Client: The target is a Fido domain-containing protein from Bacillota: MRLLTVPDIILLHQKLIEQTGGSHGIRDISLIESAINRPLATFDGQDLYPSENAKIAAVTYSLVNNHAFVDGNKRVGVAAMLLLLRINGYRLPYTQQELVALGLSLANGSAAEKDILIWIENHKK

The starting nanobody is: QLQLVESGGGLVQAGGSMRLSCAASRNVNIDYWGWHRQAPGKQRELVAKIISGIEIYADSVKGRFTISRDNTKNTVYLQMNSLKVEDTAVYYCAALIIRTGDEYWGQGTQVTVSS

Modelled complex:
Amino acid sequence: MRLLTVPDIILLHQKLIEQTGGSHGIRDISLIESAINRPLATFDGQDLYPSENAKIAAVTYSLVNNHAFVDGNKRVGVAAMLLLLRINGYRLPYTQQELVALGLSLANGSAAEKDILIWIENHKK
Amino acid sequence: QLQLVESGGGLVQAGGSMRLSCAASRNVNIDYWGWHRQAPGKQRELVAKIISGIEIYADSVKGRFTISRDNTKNTVYLQMNSLKVEDTAVYYCAALIIRTGDEYWGQGTQVTVSS
Repeated sequence: MRLLTVPDIILLHQKLIEQTGGSHGIRDISLIESAINRPLATFDGQDLYPSENAKIAAVTYSLVNNHAFVDGNKRVGVAAMLLLLRINGYRLPYTQQELVALGLSLANGSAAEKDILIWIENHKK
Repeated sequence: QLQLVESGGGLVQAGGSMRLSCAASRNVNIDYWGWHRQAPGKQRELVAKIISGIEIYADSVKGRFTISRDNTKNTVYLQMNSLKVEDTAVYYCAALIIRTGDEYWGQGTQVTVSS
């Protein structure tokens, strides 16, 4: 599975703020590191996250909720999800309305990591 | 330091139900819970695990067993329904704290399913 690096996430965030508005700034770079490393966790020598989709959902959720950036945490989380899917060979058909709905559910706290996983699964094919 | 305390095991008739519990001895942020079992003469196998609300089950228990957690009590549960003699084993609770990489195992609780 291809992963994003800390510099990749920072650049993605910079572009998103430039294009869509808000404040630049990183509150804590270690929270970015935590988010991108979470899907690599193991127990008893076995991966905790059973699939690429589950790993992508873990990164997405962690970027949204770790609050590593001053602003745009939800936007960078959703953008990282789409980028991770693309660099791993997936192009999901979705409408802008569906993407906005996902972003709102993350913003209001109604979506958990499992809901992101289900969203990805429902949009593959 | 951190201990996992299992309870709820015992003897049950085939077709019956049983609920196992496992509590962490301290209030810590546990990322992962698992239930494993070891039947006589068999290797220990994963039964169920939960990470971030994602539940994974062994094929042999799908539809009969349910893993759940209560974060406010630092406790994981295994609800076992429609029990079979083949489910007889020592059941072990497992936990992981991702930040530290610390893995924890309980001492095990015997579940015996009689015909």

How does it sit?

Consultant: Mostly against target loops. Binder Tyr32, Ala94, Leu96, Glu103 and Trp105 surround target Phe43, while binder Tyr32, Ile51, Leu96 and Ile98 meet target Leu48. Binder Asp31 pairs with target Arg38, and CDR2 reaches the target's helical Glu113 and Leu117. Numbering is sequential along each chain. Every structure and binding effect here is computed, not measured.

Client: In what direction, if any, would leucine 96 to methionine move binding?

Consultant: Upward, by prediction. This CDR3 residue keeps its contacts with target Phe43 and Leu48 and adds Thr42. The longer, flexible chain probably follows the loop better. Met96 joins the baseline, the best design so far.

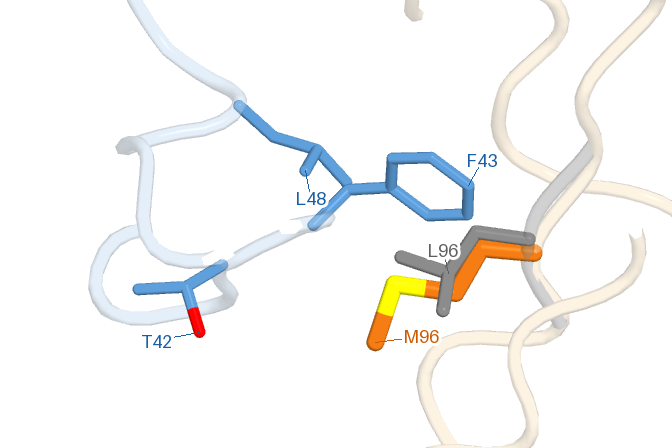
Leucine 96 (gray) to methionine (orange), with target Thr42, Phe43 and Leu48 (blue). The close-ups each come from a single predicted structure, whose polar contacts are dashed; the description keeps to bonds found in a majority of the models.

Client: What does lysine 49 to asparagine, with glutamate 103 to glutamine, do to binding?

Consultant: Predicted binding is about unchanged, so the baseline stays. Binder position 49, in CDR2, loses its hydrogen bonds to the backbone of target Asp47 and Leu48. Position 103, in CDR3, stays against target Phe43 and gains a bond to the Thr42 backbone. These changes may offset each other.

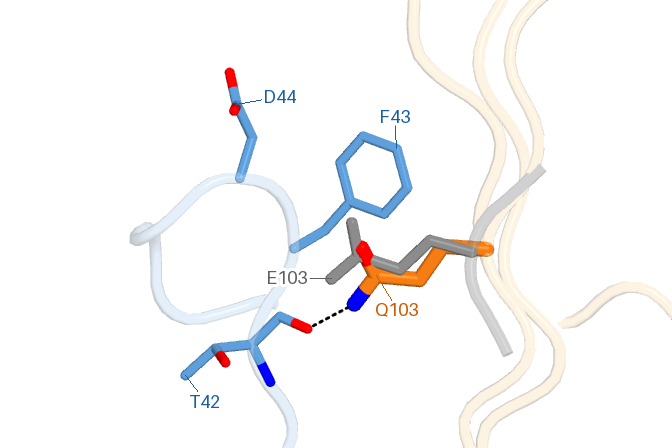
Glutamate 103 to glutamine, with target Thr42, Phe43 and Asp44.

Client: How does lysine 49 to leucine affect complex formation?

Consultant: It is predicted to be strongly disfavoured, with no reliable placement of the binder. Leucine cannot make lysine's bonds to the target backbone, but asparagine loses them too, so a greasy group at this polar spot may be the larger problem.

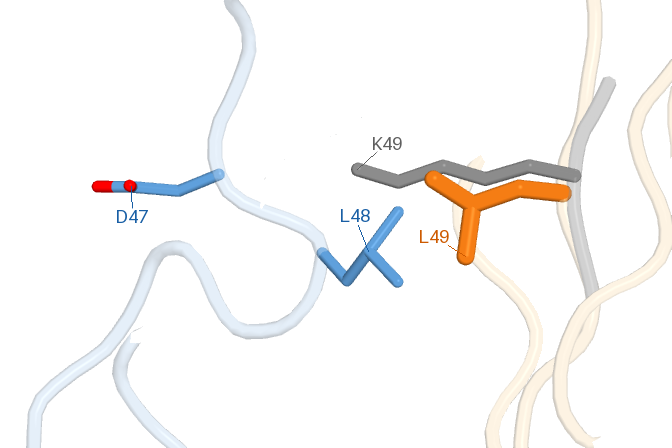
Lysine 49 to leucine, with target Asp47 and Leu48.

Client: Is binding more or less favourable with tyrosine 32 to asparagine?

Consultant: Far less, as modelled, and the binding geometry becomes uncertain. The CDR1 tyrosine rests against target Phe43 and Leu48, hydrophobic surface that a small polar residue probably cannot cover.

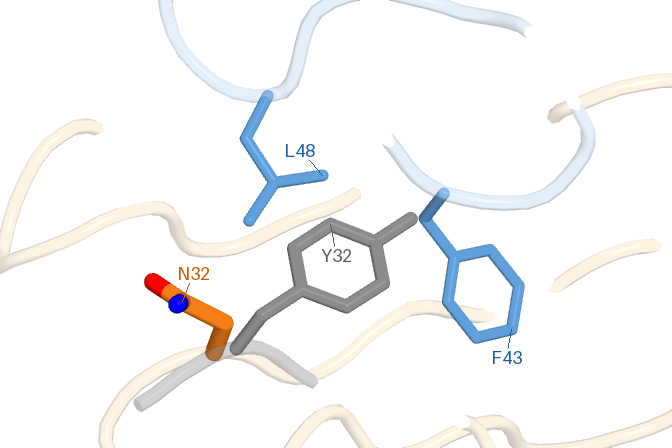
Tyrosine 32 to asparagine, overlaid on the earlier pose, with target Phe43 and Leu48.

Client: Which way does affinity shift with serine 52 to aspartate and glutamate 103 to arginine?

Consultant: Predicted affinity drops. Binder Asp52 gains a salt bridge to target Arg38, but replaces serine's hydrogen bond to Glu113 with a meeting of like charges. Binder Arg103 bonds to the backbone of target Thr42, which binder Met96 stops touching. Neither edit can be blamed alone.

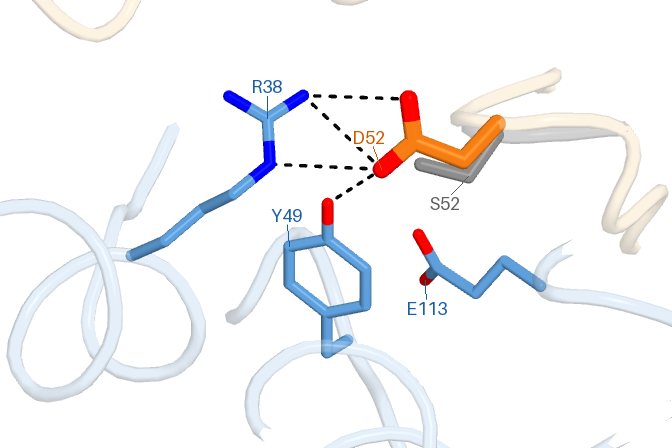
Serine 52 to aspartate, with target Arg38, Tyr49 and Glu113.

Client: Does aspartate 31 to asparagine, with tyrosine 32 to tryptophan, strengthen or weaken the complex?

Consultant: It is predicted to weaken it greatly, leaving no dependable pose. The binder gives up the charge facing target Arg38 and puts a larger ring beside Phe43 and Leu48. Either could matter.

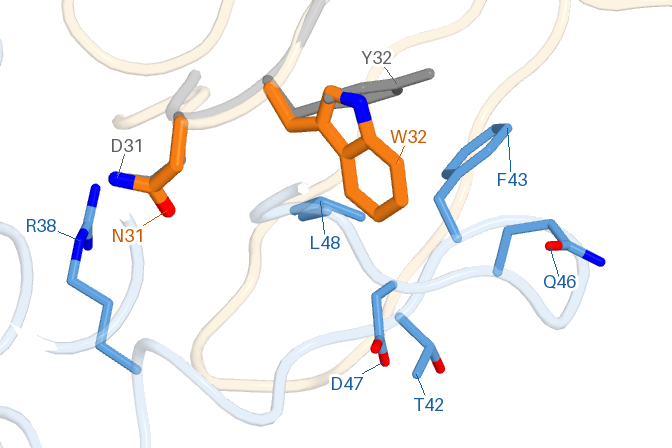
Aspartate 31 to asparagine and tyrosine 32 to tryptophan, overlaid on the earlier pose, with target Arg38, Phe43 and Leu48.

Client: Where would tyrosine 32 to isoleucine and isoleucine 56 to tyrosine move binding?

Consultant: Sharply downward in the prediction, with no settled arrangement. The aromatic contact with target Phe43 and Leu48 goes, while a bulkier residue faces target Pro50. This trial cannot separate the two.

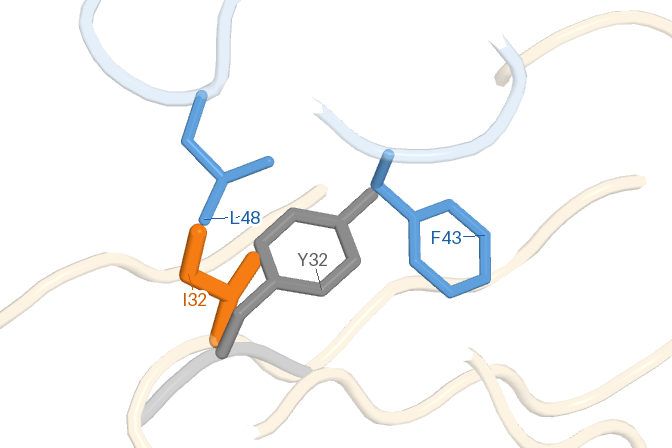
Tyrosine 32 to isoleucine, overlaid on the earlier pose, with target Phe43 and Leu48.

Client: Explain what glycine 53 to aspartate does.

Consultant: It enhances predicted binding and enters the baseline. The CDR2 glycine only grazes target Lys114, whereas aspartate lies against it and hydrogen-bonds to its backbone. That apparently outweighs the nearby negative charge of target Asp115. Binder Ser52 also switches a bond from target Tyr49 to Arg38, and binder Ile51 leaves target Leu48.

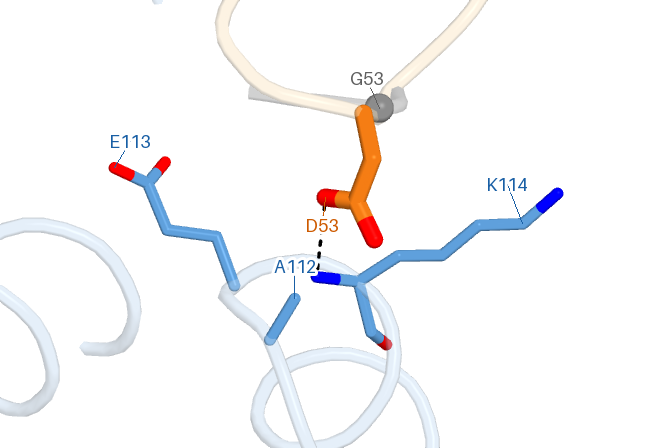
Glycine 53 to aspartate, with target Ala112, Glu113 and Lys114.

Client: What is the outcome of serine 52 to glycine for complex formation?

Consultant: It is predicted to be about unaffected, so the baseline holds. Hydrogen bonds to target Arg38 and Glu113 disappear, while binder Ile51 regains target Leu48. Those bonds may be worth little, as is common where water competes.

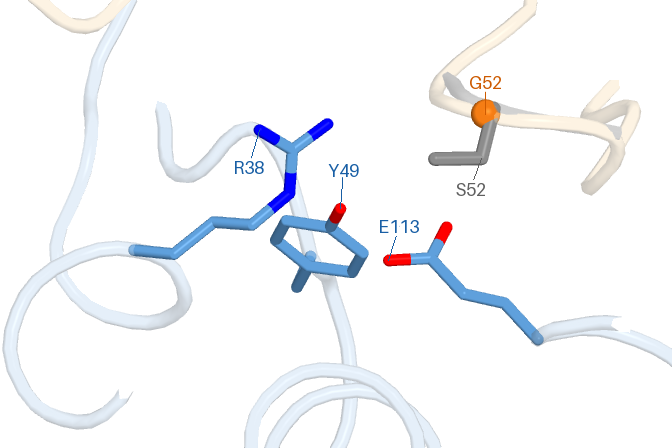
Serine 52 to glycine, with target Arg38, Tyr49 and Glu113.

Client: How do serine 52 to lysine and aspartate 53 to tryptophan affect the favourability of binding?

Consultant: It is computed to go down. Binder Lys52 forms a salt bridge with target Glu113, and binder Trp53 covers target Glu113, Lys114 and Leu117. However, the bond to the Lys114 backbone goes, binder Ile54 shifts from target Lys114 and Leu117 to Pro50, and binder Glu103 loses its bond to target Asp44. The new contacts may displace better ones.

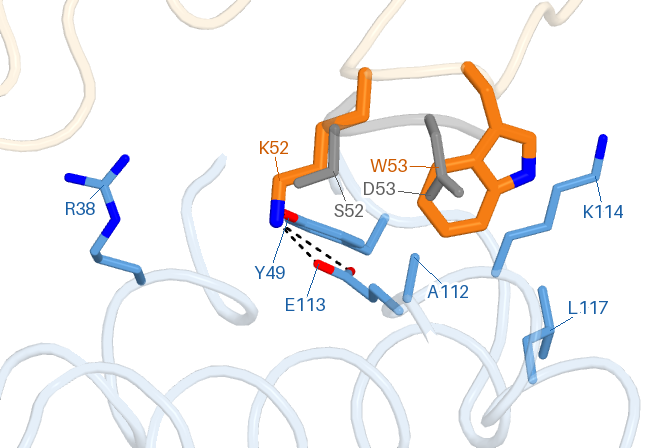
Serine 52 to lysine and aspartate 53 to tryptophan, with target Tyr49, Glu113, Lys114 and Leu117.

Client: In which direction do tryptophan 33 to methionine and serine 52 to glycine shift affinity?

Consultant: Predicted affinity rises, and both edits carry forward. Binder Gly52 only brushes the target, and binder Ile51 again meets target Leu48. Since the glycine alone is neutral, Met33 seems to matter, alone or in combination. Neither residue at this CDR1 position touches the target steadily, so the contacts do not explain the gain.

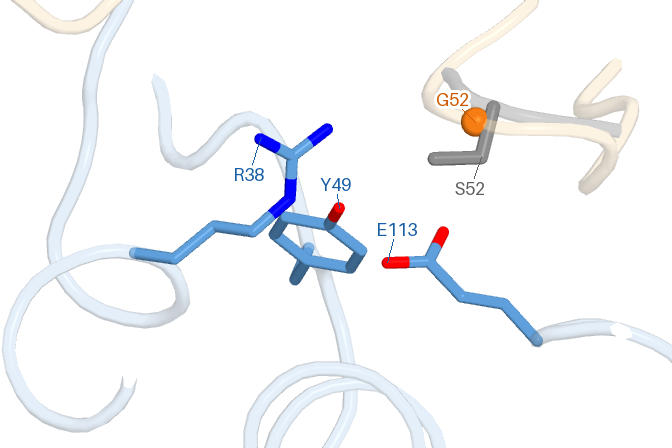
Serine 52 to glycine, with target Arg38, Tyr49 and Glu113.

Client: Does glutamate 103 to phenylalanine strengthen or weaken the complex?

Consultant: It weakens the modelled complex greatly. Contact with target Phe43 remains, but the bond to the Asp44 backbone goes, and binder Met96 loses target Thr42. Since glutamine is tolerated in an earlier pair, this position may prefer a moderately sized hydrogen-bonding residue.

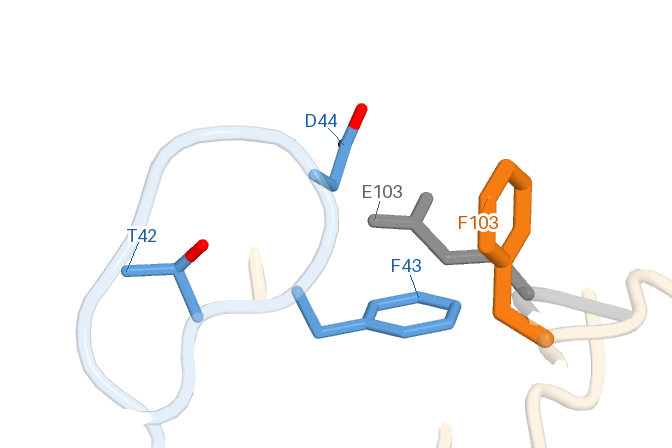
Glutamate 103 to phenylalanine, with target Thr42, Phe43 and Asp44.

Client: What happens to complex formation with tyrosine 32 to tryptophan and alanine 94 to methionine?

Consultant: It is predicted to be heavily disfavoured, without a trustworthy pose. Both binder positions touch target Phe43, so enlarging them together may crowd its ring.

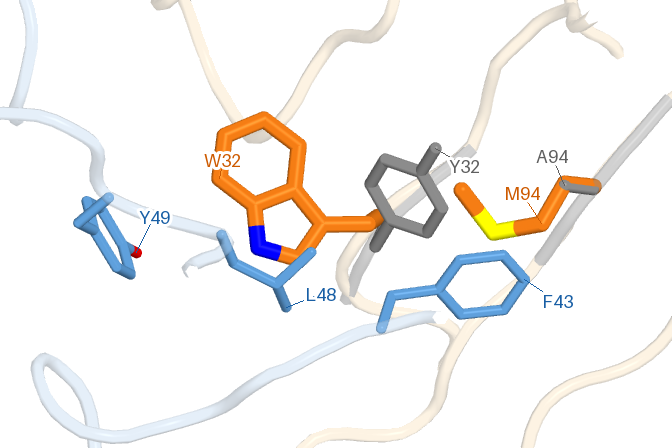
Tyrosine 32 to tryptophan and alanine 94 to methionine, overlaid on the earlier pose, with target Phe43, Leu48 and Tyr49.

Client: How favourable is binding after alanine 95 to valine and glutamate 103 to isoleucine?

Consultant: Much less so, by prediction, and the binder's placement is unclear. Valine adds bulk where alanine skims target Phe43, and isoleucine cannot make glutamate's bond to target Asp44. Their separate costs are unknown.

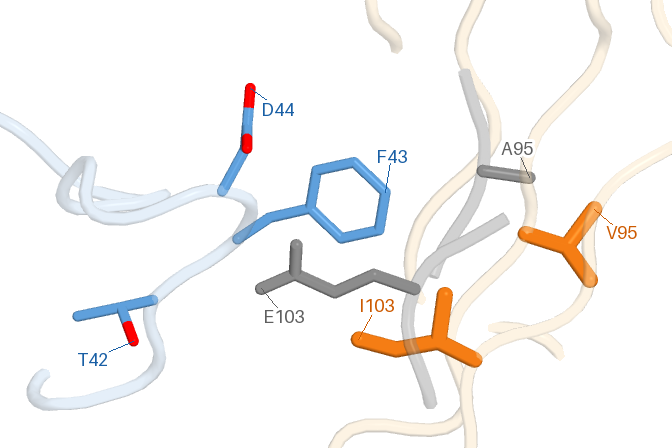
Alanine 95 to valine and glutamate 103 to isoleucine, with target Thr42, Phe43 and Asp44.

Client: Which way does affinity go with lysine 49 to asparagine and methionine 96 to leucine?

Consultant: It is expected to drop. Binder Asn49 lacks the bonds to target Asp47 and Leu48, binder Leu96 misses target Thr42, and binder Ile98 loses target Leu48. This fits methionine's earlier advantage, though both edits may contribute.

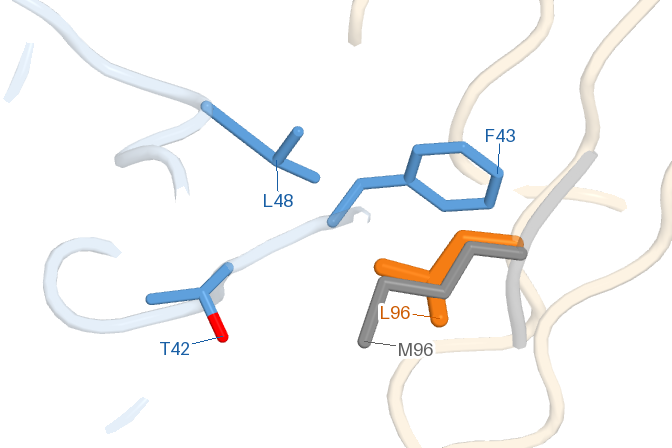
Methionine 96 to leucine, with target Thr42, Phe43 and Leu48.

Client: Is the complex stronger or weaker with isoleucine 54 to glutamate?

Consultant: Far weaker, as predicted. Isoleucine nestles against target Glu113, Lys114 and Leu117, while glutamate scarcely reaches target Ala54 and Leu117. Binder Asp53 also loses its bond to target Lys114. Another negative charge probably suits this partly greasy, partly acidic patch poorly.

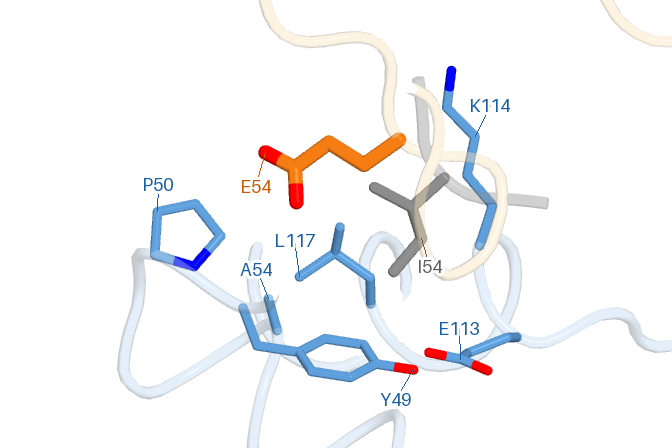
Isoleucine 54 to glutamate, with target Ala54, Glu113, Lys114 and Leu117.

Client: In what direction would isoleucine 98 to tyrosine move binding?

Consultant: Steeply downward in the prediction. Tyrosine keeps target Arg38 and Ala41 and adds a bond to the Arg38 backbone, but loses Leu48, while binder Met96 loses target Thr42. The new bond apparently cannot repay the lost packing.

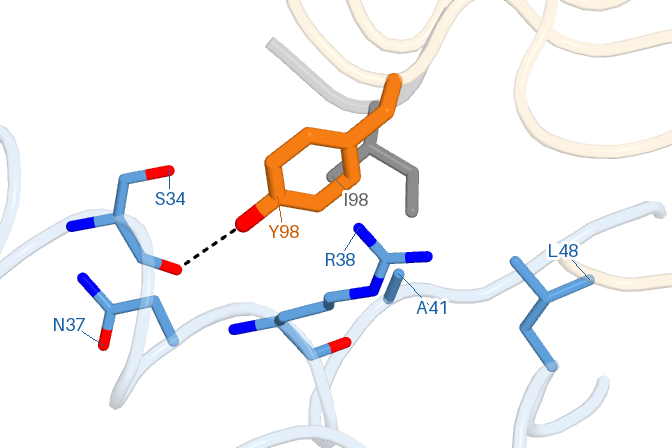
Isoleucine 98 to tyrosine, with target Arg38, Ala41 and Leu48.

Client: Which design ranks best overall?

Consultant: The one carrying Met33, Gly52, Asp53 and Met96. Its predicted binding is far better than the start's, with moderate confidence in the interface. Its sequence is: QLQLVESGGGLVQAGGSMRLSCAASRNVNIDYMGWHRQAPGKQRELVAKIIGDIEIYADSVKGRFTISRDNTKNTVYLQMNSLKVEDTAVYYCAAMIIRTGDEYWGQGTQVTVSS

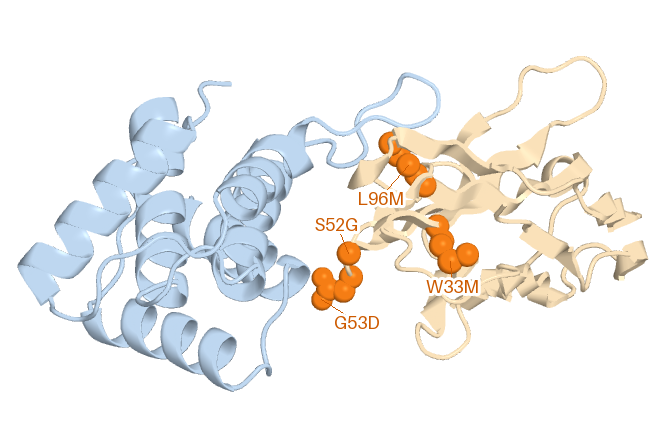
The final complex, with the target pale blue, the binder pale orange and side chains that differ from the start as orange spheres.

Client: What does this target want from a binder?

Consultant: The predictions favour a close hydrophobic fit around target Phe43 and Leu48, supplied by the binder's aromatic Tyr32 and Trp105, small Ala94, flexible Met96, and branched Ile51 and Ile98. At the target helix, they favour hydrophobic Ile54 on the binder, with Asp53 bonding to the backbone of target Lys114. Binder position 52 can stay small, with Met33 accompanying glycine there.

Polar binder residues complete the modelled interface: Asp31 and Arg44 form salt bridges with target Arg38 and Asp44 respectively, while Lys49 and Glu103 bond to the target backbone. The predictions argue against replacing binder Tyr32, putting greasy residues at 49 or 103, placing an acid at 54 or fitting a bulky ring at 98. They do not reliably reward an extra hydrogen bond or salt bridge when existing packing is lost.